Biochemist: The target is an ApaG domain from Verrucomicrobiota, possibly one domain of a larger protein, and the binder is a nanobody.

Target sequence: MAGVIREFDGLRVKVDDVIYMPSLDAPPDKPHPFVYFISIHNDSPQPVTIRGRKWVVREDAGEVTVVEGDGIVGQTPVIEPGGHFSYNSYHVIACGASATGAFFGETGAGDWFYTRIPEFRLDVPNWA

Starting nanobody: EVQLVESGGGLVQPGGSLTLSCAASGSIFSFSTMAWYRQAPGKKRELVAGITSIGSTNYADSVKGRFTISRDNAKNSVYLQMNSLRAEDTAVYYCAVNDFAGNEFKHWGQGTLVTVSS

The two are predicted to dock like this:
Amino acid sequence: MAGVIREFDGLRVKVDDVIYMPSLDAPPDKPHPFVYFISIHNDSPQPVTIRGRKWVVREDAGEVTVVEGDGIVGQTPVIEPGGHFSYNSYHVIACGASATGAFFGETGAGDWFYTRIPEFRLDVPNWA
Amino acid sequence: EVQLVESGGGLVQPGGSLTLSCAASGSIFSFSTMAWYRQAPGKKRELVAGITSIGSTNYADSVKGRFTISRDNAKNSVYLQMNSLRAEDTAVYYCAVNDFAGNEFKHWGQGTLVTVSS
């Protein structure tokens, strides 16, 4: 939806865990997959629908990769007041990196919003 | 190499109940988001219910309160409990698993037919 998007303070986004998982398929130029676990808690009195996400992954060497698209894990979940939605996905990186981003969505009243994802590290283990 | 086998479809009366099962193969099932989709004749395939690896669920409005998705990671299985069935629930139901490389469901079963008819 084009138009005004405002930060919505009613959601609480937590990065619950980040796991290095080298057994996942990855391209040769970014061989290090990390599975991340996210919880989105709706502390507001209205239902919200998550419509999309944007990720910014910044390699320590300087390359920045932006990942964005519709939905999360193939879905546009509705999170009821007091509820949550928890999921996992992954990023691939070439070397150490930081990840941050935002979720985009729509309130029950039809207002579009974003909510930030706390920054977290993707640190390739020394043995890798 | 992910293979999905649905079962449990059949003929049921309106108001009845049915449980669909989907057995998945693959070593990373416990990290996958799973879903049930359905497709009625002449209609587009639509999401019925999804469940993440950690148990968060999402339901189509048309089935909320009547259908329940669940998973058993030890059995690599996902289930759809369908209660209070209606004629409009008649469709082929498909199990799907997301692609870890992306944000989409790439692996699909062959489907199981559910017919709700008096």
């Amino acid at each position: 939806m084009a138009g005004v998007i405002r930060e919505f303070d009613g959601l609480r986004v937590k990065v619950d865990d980040v796991i290095y998982m080298p057994s996942l398929d990855a391209p040769p130029d970014k061989p290090h997959p990390f599975v991340y676990f996210i919880s989105i808690h709706n502390d507001s009195p209205q239902p919200v629908t998550i419509r999309g996400r944007k990720w910014v992954v910044r390699e320590d060497a300087g390359e920045v990769t932006v990942v964005e698209g519709d939905g999360i894990v193939g879905q546009t979940p509705v999170i009821e007041p007091g509820g949550h939605f928890s999921y996992n996905s992954y990023h691939v990186i070439a070397c150490g990196a930081s990840a941050t981003g935002a979720f985009f969505g729509e309130t029950g009243a039809g207002d579009w919003f974003y909510t930030r994802i706390p920054e977290f590290r993707l640190d390739v283990p020394n043995w890798a | 190499e992910v293979q999905l086998v649905e079962s449990g479809g059949g003929l049921v009366q309106p108001g009845g109940s049915l449980t669909l099962s989907c057995a998945a193969s693959g070593s990373i099932f416990s990290f996958s988001t799973m879903a049930w989709y359905r497709q009625a004749p002449g209609k587009k395939r639509e999401l019925v219910a999804g469940i993440t690896s950690i148990g968060s669920t999402n339901y189509a409005d048309s089935v909320k309160g009547r259908f329940t998705i669940s998973r058993d990671n030890a059995k690599n299985s996902v289930y759809l409990q369908m209660n209070s069935l209606r004629a409009e629930d008649t469709a082929v139901y498909y199990c799907a698993v997301n692609d870890f490389a992306g944000n989409e469901f790439k692996h699909w079963g062959q489907g199981t037919l559910v017919t709700v008819s008096s």

Where does the nanobody sit?

Structural biologist: On several strands and their neighboring loops. All structures and binding outcomes here are computed predictions, with nothing measured experimentally. Numbering each chain sequentially, without an antibody scheme, CDR2 lies along the target strand from Phe85 to Asn88. CDR1 reaches target Met21, Phe37 and Val73, while CDR3 meets target Arg53, Tyr90 and the loop around Val73.

Biochemist: Is the binder weaker or stronger with T33Y?

Structural biologist: Much weaker, by prediction. In CDR1, Thr33 rests against target Val73, and with tyrosine the nanobody has no reliable placement. The ring may be too large for this spot. Threonine stays.

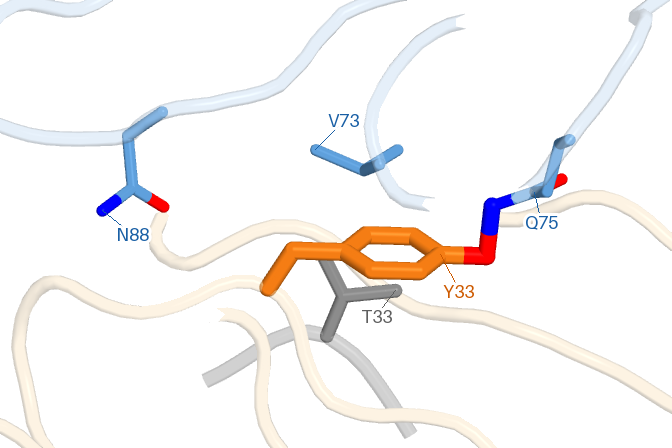
T33Y, with the old side chain gray, the new one orange, and target Val73, Gln75 and Asn88 blue. Here and below, any dashes link polar atoms that lie close in one sampled model; only those that persist from model to model count as bonds in the text.

Biochemist: Should I prioritize A101Q when choosing which binders to make?

Structural biologist: Yes, predicted binding rises. In CDR3, glutamine keeps alanine's packing against target Tyr90 but loses the backbone hydrogen bond to it. Binder Asn98 gains contact with target Val73, while binder Asn103 loses hydrogen bonds to the backbone of target Asp70 and Gly74. That trade doesn't clearly explain the gain. The variant becomes the parent sequence.

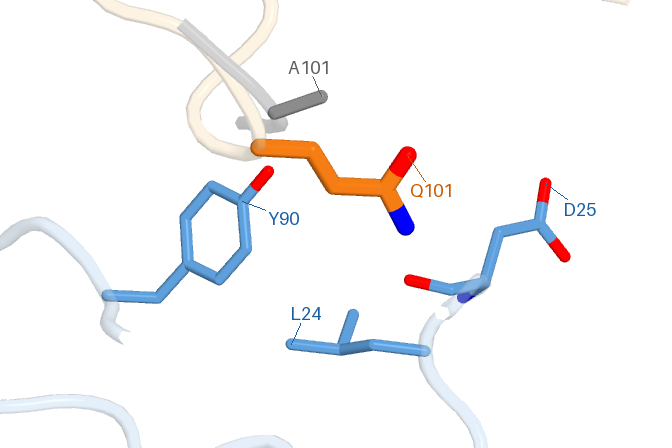
A101Q beside target Leu24, Asp25 and Tyr90.

Biochemist: Would the I54L variant be a stronger or a weaker candidate?

Structural biologist: Stronger, the prediction suggests. Both side chains at this CDR2 position touch target Phe37, Ser86 and Tyr87, so the contacts alone offer no reason. Leu54 is carried forward.

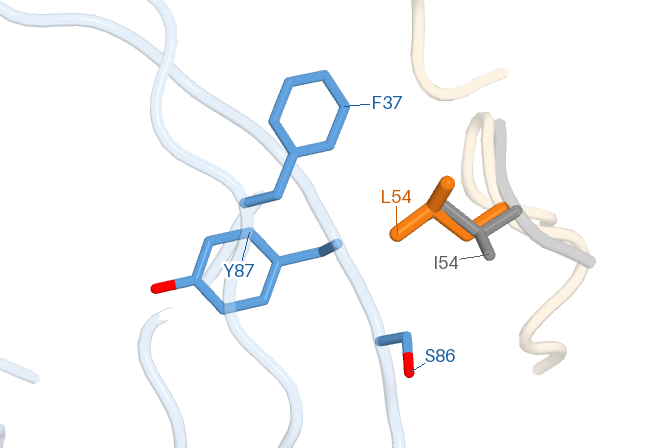
I54L beside target Phe37, Ser86 and Tyr87.

Biochemist: Say what F31L/N98E/F105Y does to the interaction.

Structural biologist: It tightens the modelled interaction. In CDR1, Leu31 keeps contact with target Met21 and a backbone hydrogen bond to target Asn88, but gives up target Phe37. In CDR3, Glu98 trades packing on target Val73 for Gly74 and hydrogen-bonds to target Gln75. Binder Phe105 lies against target Gly74, whereas its tyrosine replacement has no lasting contact.

Elsewhere, CDR3 loses a backbone hydrogen bond to target Ser89 and some packing against target Tyr90 and Arg53. All three substitutions enter the parent sequence, though this variant can't apportion the credit.

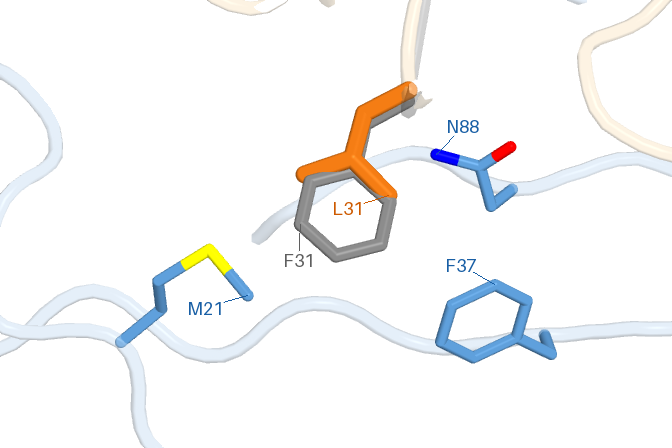
F31L beside target Met21, Phe37 and Asn88.

Biochemist: Can I order Q101R without worrying about losing binding?

Structural biologist: Yes, binding is expected to hold about steady. In the current parent sequence, Gln101 touches target Val67 and bonds through its backbone to target Arg53. Arginine keeps that bond and loses the packing, while its backbone and that of binder Phe100 gain hydrogen bonds to target Ser89. These changes may offset each other. Gln101 stays.

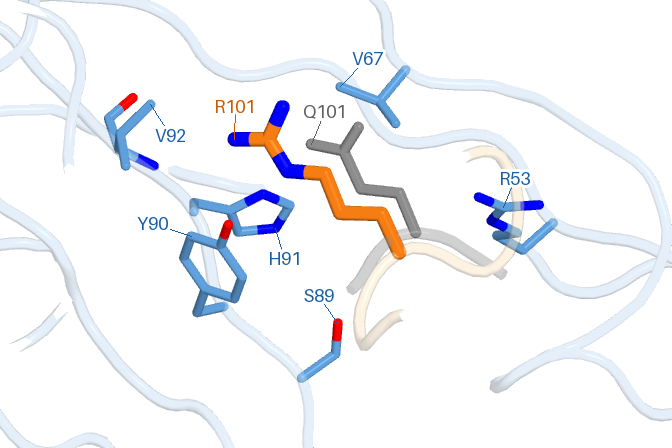
Q101R with target Arg53, Val67, Ser89 and Tyr90.

Biochemist: Up, down, or flat: binding after G50K?

Structural biologist: Sharply down in the prediction. Gly50 in CDR2 only grazes target Gln75. Lysine packs against it, but binder Thr33, Ser56 and Asn58 lose their packing on target Val73, Ser86 and Pro77, respectively. The long side chain probably props the surfaces apart, and glycine is retained.

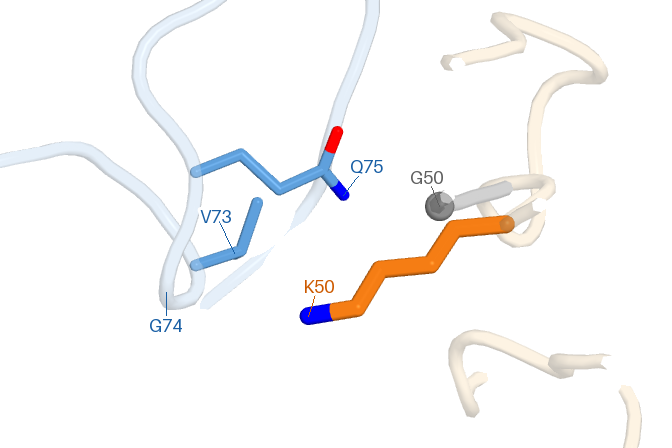
G50K beside target Val73, Gly74 and Gln75.

Biochemist: Weaker or stronger with L54V?

Structural biologist: Neither; computed binding is about the same. Valine keeps leucine's contacts with target Phe37 and Ser86 but no longer reaches Tyr87, suggesting that this particular contact is dispensable. Why valine matches leucine when isoleucine falls short is unclear. The parent sequence keeps Leu54.

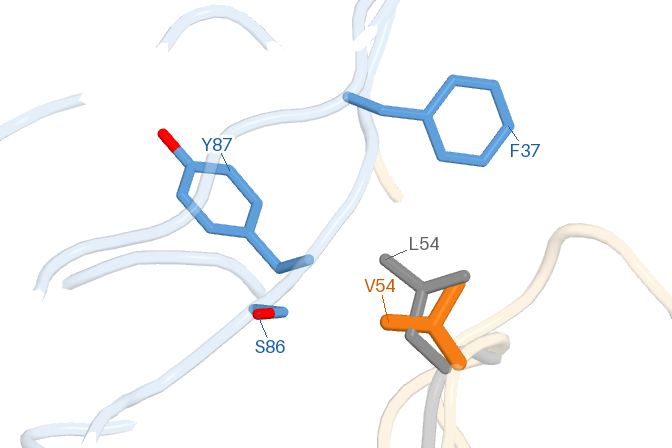
L54V beside target Phe37, Ser86 and Tyr87.

Biochemist: Should L31E be a priority?

Structural biologist: No, predicted binding falls steeply. Glutamate preserves the backbone hydrogen bond to target Asn88 but loses leucine's packing against target Met21. Binder Gln101 picks up target Tyr90, apparently without compensating. A carboxylate likely pays heavily for shedding water beside this hydrophobic patch. Leu31 remains.

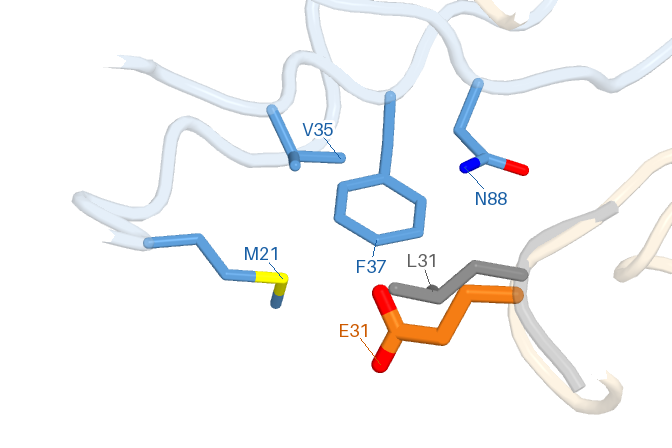
L31E with target Met21, Val35, Phe37 and Asn88.

Biochemist: Would Q101D make a stronger or a weaker candidate?

Structural biologist: Stronger, as modelled. Glutamine offers packing on target Val67 and a backbone bond to target Arg53. Aspartate instead forms a salt bridge with that arginine and nestles against it and target Ile72 and Val73. It also hydrogen-bonds to the backbone of target Val73 and, through its own backbone, to target Ser89. A short acidic side chain seems able to satisfy both the charge and the loop.

Binder Leu31, Thr33 and Asn103 also gain contacts with target Val35, Gln75 and Tyr90, respectively. Asp101 joins the parent sequence.

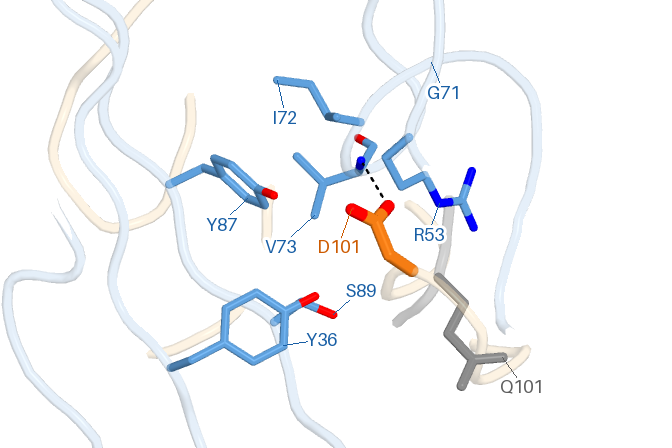
Q101D with target Arg53, Ile72, Val73 and Ser89.

Biochemist: What does D101L do to the interaction?

Structural biologist: It greatly loosens the predicted interaction. Leucine lies against target Tyr90, with aspartate's salt bridge and hydrogen bonds gone. Binder Leu31 also loses target Val35, and binder Thr33 and Glu98 lose their contacts with target Gln75. That suggests the aspartate helps seat the wider interface, and it is kept.

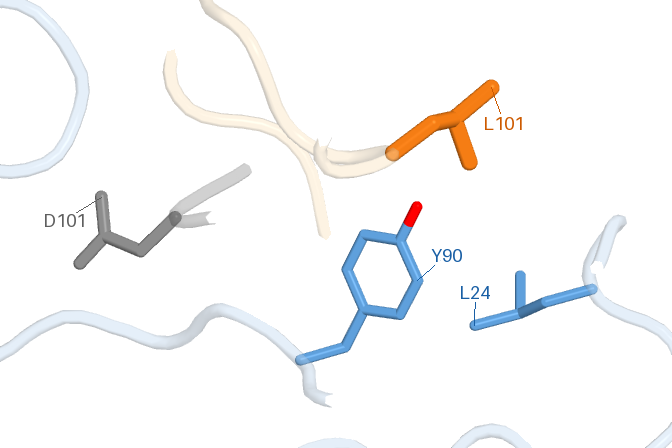
D101L near target Leu24 and Tyr90, with the old binder laid onto the new pose.

Biochemist: Can I order L31F without risking binding?

Structural biologist: No, binding is predicted to drop. Phenylalanine keeps leucine's contacts with target Met21, Val35 and Asn88 and adds target Phe37, while binder Asp101 gains a hydrogen bond to target Tyr87. Those additions don't explain the decline. This reversal does isolate position 31, favoring leucine in the present background, so Leu31 stays.

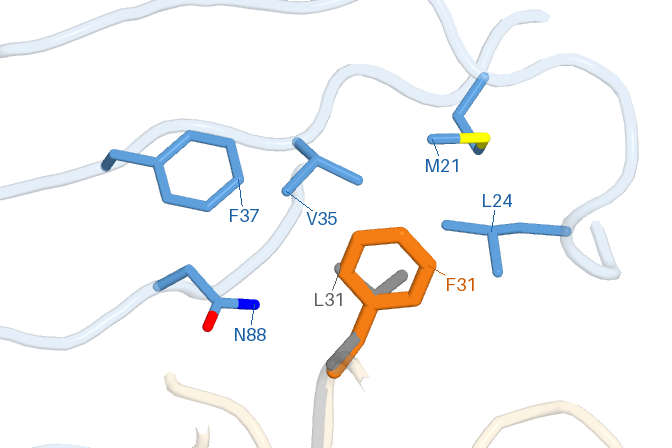
L31F with target Met21, Val35, Phe37 and Asn88.

Biochemist: Is binding up, down, or flat after T52F?

Structural biologist: Far down, as computed. Thr52 in CDR2 packs against target Phe85 and Tyr87 and hydrogen-bonds to the backbone of target Ser86. Phenylalanine has no hydroxyl for that bond and contacts target Val73, Gln75 and Phe85. Binder Ser56 also loses its hold on target Ser86, and binder Leu31 loses target Val35. The ring probably disrupts CDR2's fit along the strand. Threonine is retained.

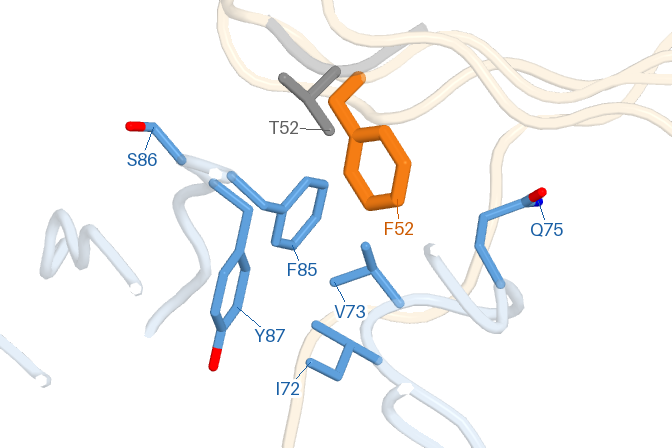
T52F with target Val73, Gln75, Phe85, Ser86 and Tyr87.

Biochemist: Weaker or stronger: the binder with T33L/S56R/N103T?

Structural biologist: Predicted to be far weaker. In the parent sequence, Thr33 touches target Val73 and Gln75, Ser56 lies against target Phe85 and bonds to the backbone of target Ser86, and Asn103 meets target Tyr90. The variant can't be placed with confidence, so its contacts are unknown and no single substitution takes the blame. None is kept.

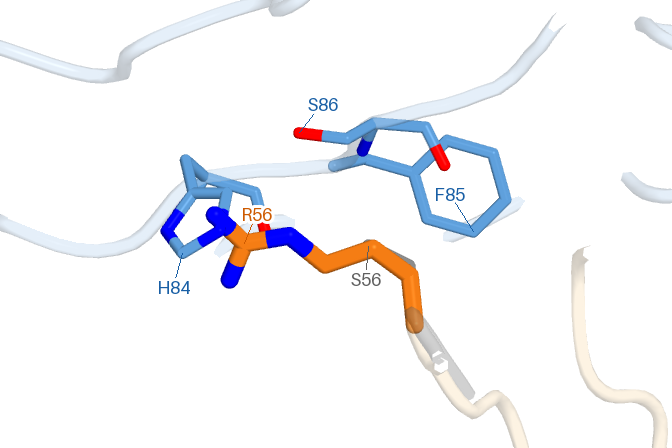
S56R near target His84, Phe85 and Ser86, with the variant laid onto the earlier design's pose.

Biochemist: Should I prioritize T33I?

Structural biologist: No, expected binding falls a long way. Isoleucine keeps threonine's contact with target Val73 but loses Gln75. Binder Asn58 loses its hydrogen bond to that glutamine, binder Glu98 leaves target Gly74, and binder Leu31 shifts from target Val35 to Phe37. Together with the tyrosine variant, this suggests a need for something small here, perhaps also polar. Thr33 stays.

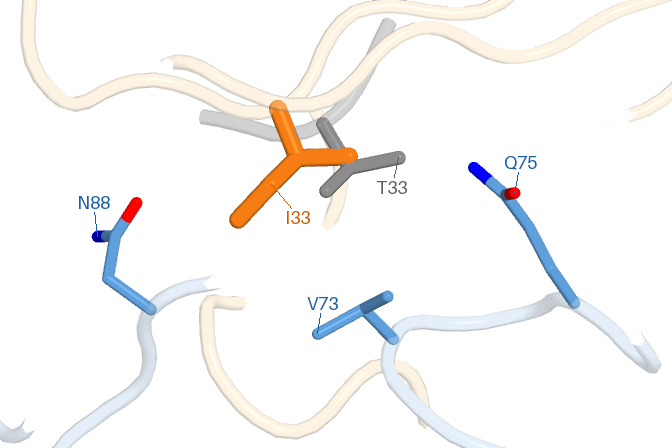
T33I beside target Val73, Gln75 and Asn88.

Biochemist: Would E98H/D99I/D101K be a stronger or a weaker candidate?

Structural biologist: Much weaker, it appears from the prediction. Binder His98 keeps target Val73 but lacks glutamate's contacts with target Gly74 and Gln75. Binder Asp99 only brushes that loop, and isoleucine makes no consistent contact. Binder Lys101 just skims target Tyr90, with the salt bridge to target Arg53 gone. Binder Thr33 and Asn58 also lose contacts with target Gln75, as does binder Leu31 with target Val35.

Losing Asp101 plausibly contributes, given D101L, but the three effects can't be separated. The parent sequence is unchanged.

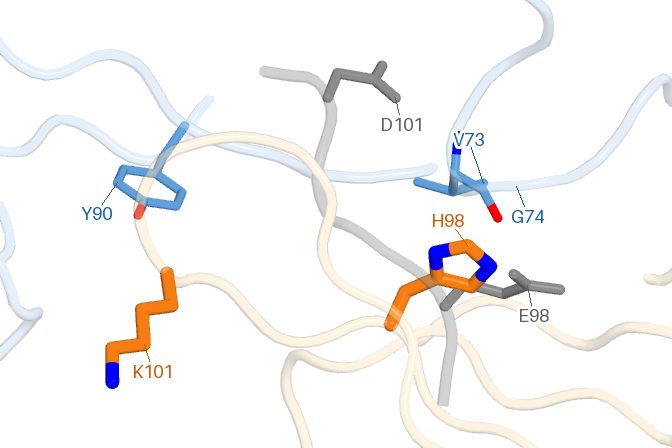
E98H/D101K near target Val73, Gly74 and Tyr90, with the old binder laid onto the new pose.

Biochemist: Which design comes out best overall?

Structural biologist: The one carrying F31L/I54L/N98E/A101D/F105Y. Its predicted binding is far better than the starting nanobody's, and its interface is modelled with confidence.

Final sequence: EVQLVESGGGLVQPGGSLTLSCAASGSIFSLSTMAWYRQAPGKKRELVAGITSLGSTNYADSVKGRFTISRDNAKNSVYLQMNSLRAEDTAVYYCAVEDFDGNEYKHWGQGTLVTVSS

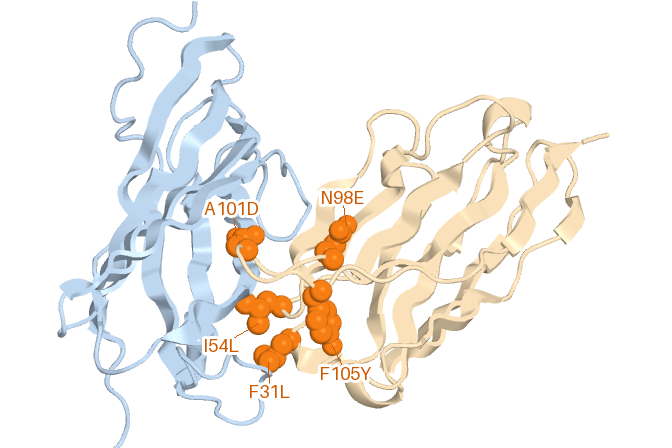
The final complex, with the target pale blue, the binder pale orange, and side chains that differ from the start as orange spheres.

Biochemist: So what does this target want from a binder?

Structural biologist: In CDR3, the predictions favor Asp101, pairing with target Arg53 and the backbone of target Val73. Binder Glu98 reaches target Gln75 and binder Phe100 covers target Tyr90, though neither contribution is isolated. In CDR1, they favor leucine at 31 against target Met21 and Val35, and compact Thr33 against target Val73 and Gln75. In CDR2, they favor keeping the small hydroxyl-bearing Thr52 and Ser56 along the backbone of target Ser86, with leucine or valine at 54 beside target Phe37.

They argue against extra bulk at binder positions 33, 50 and 52, glutamate or phenylalanine at 31, and trading the aspartate at 101 for a hydrophobic side chain.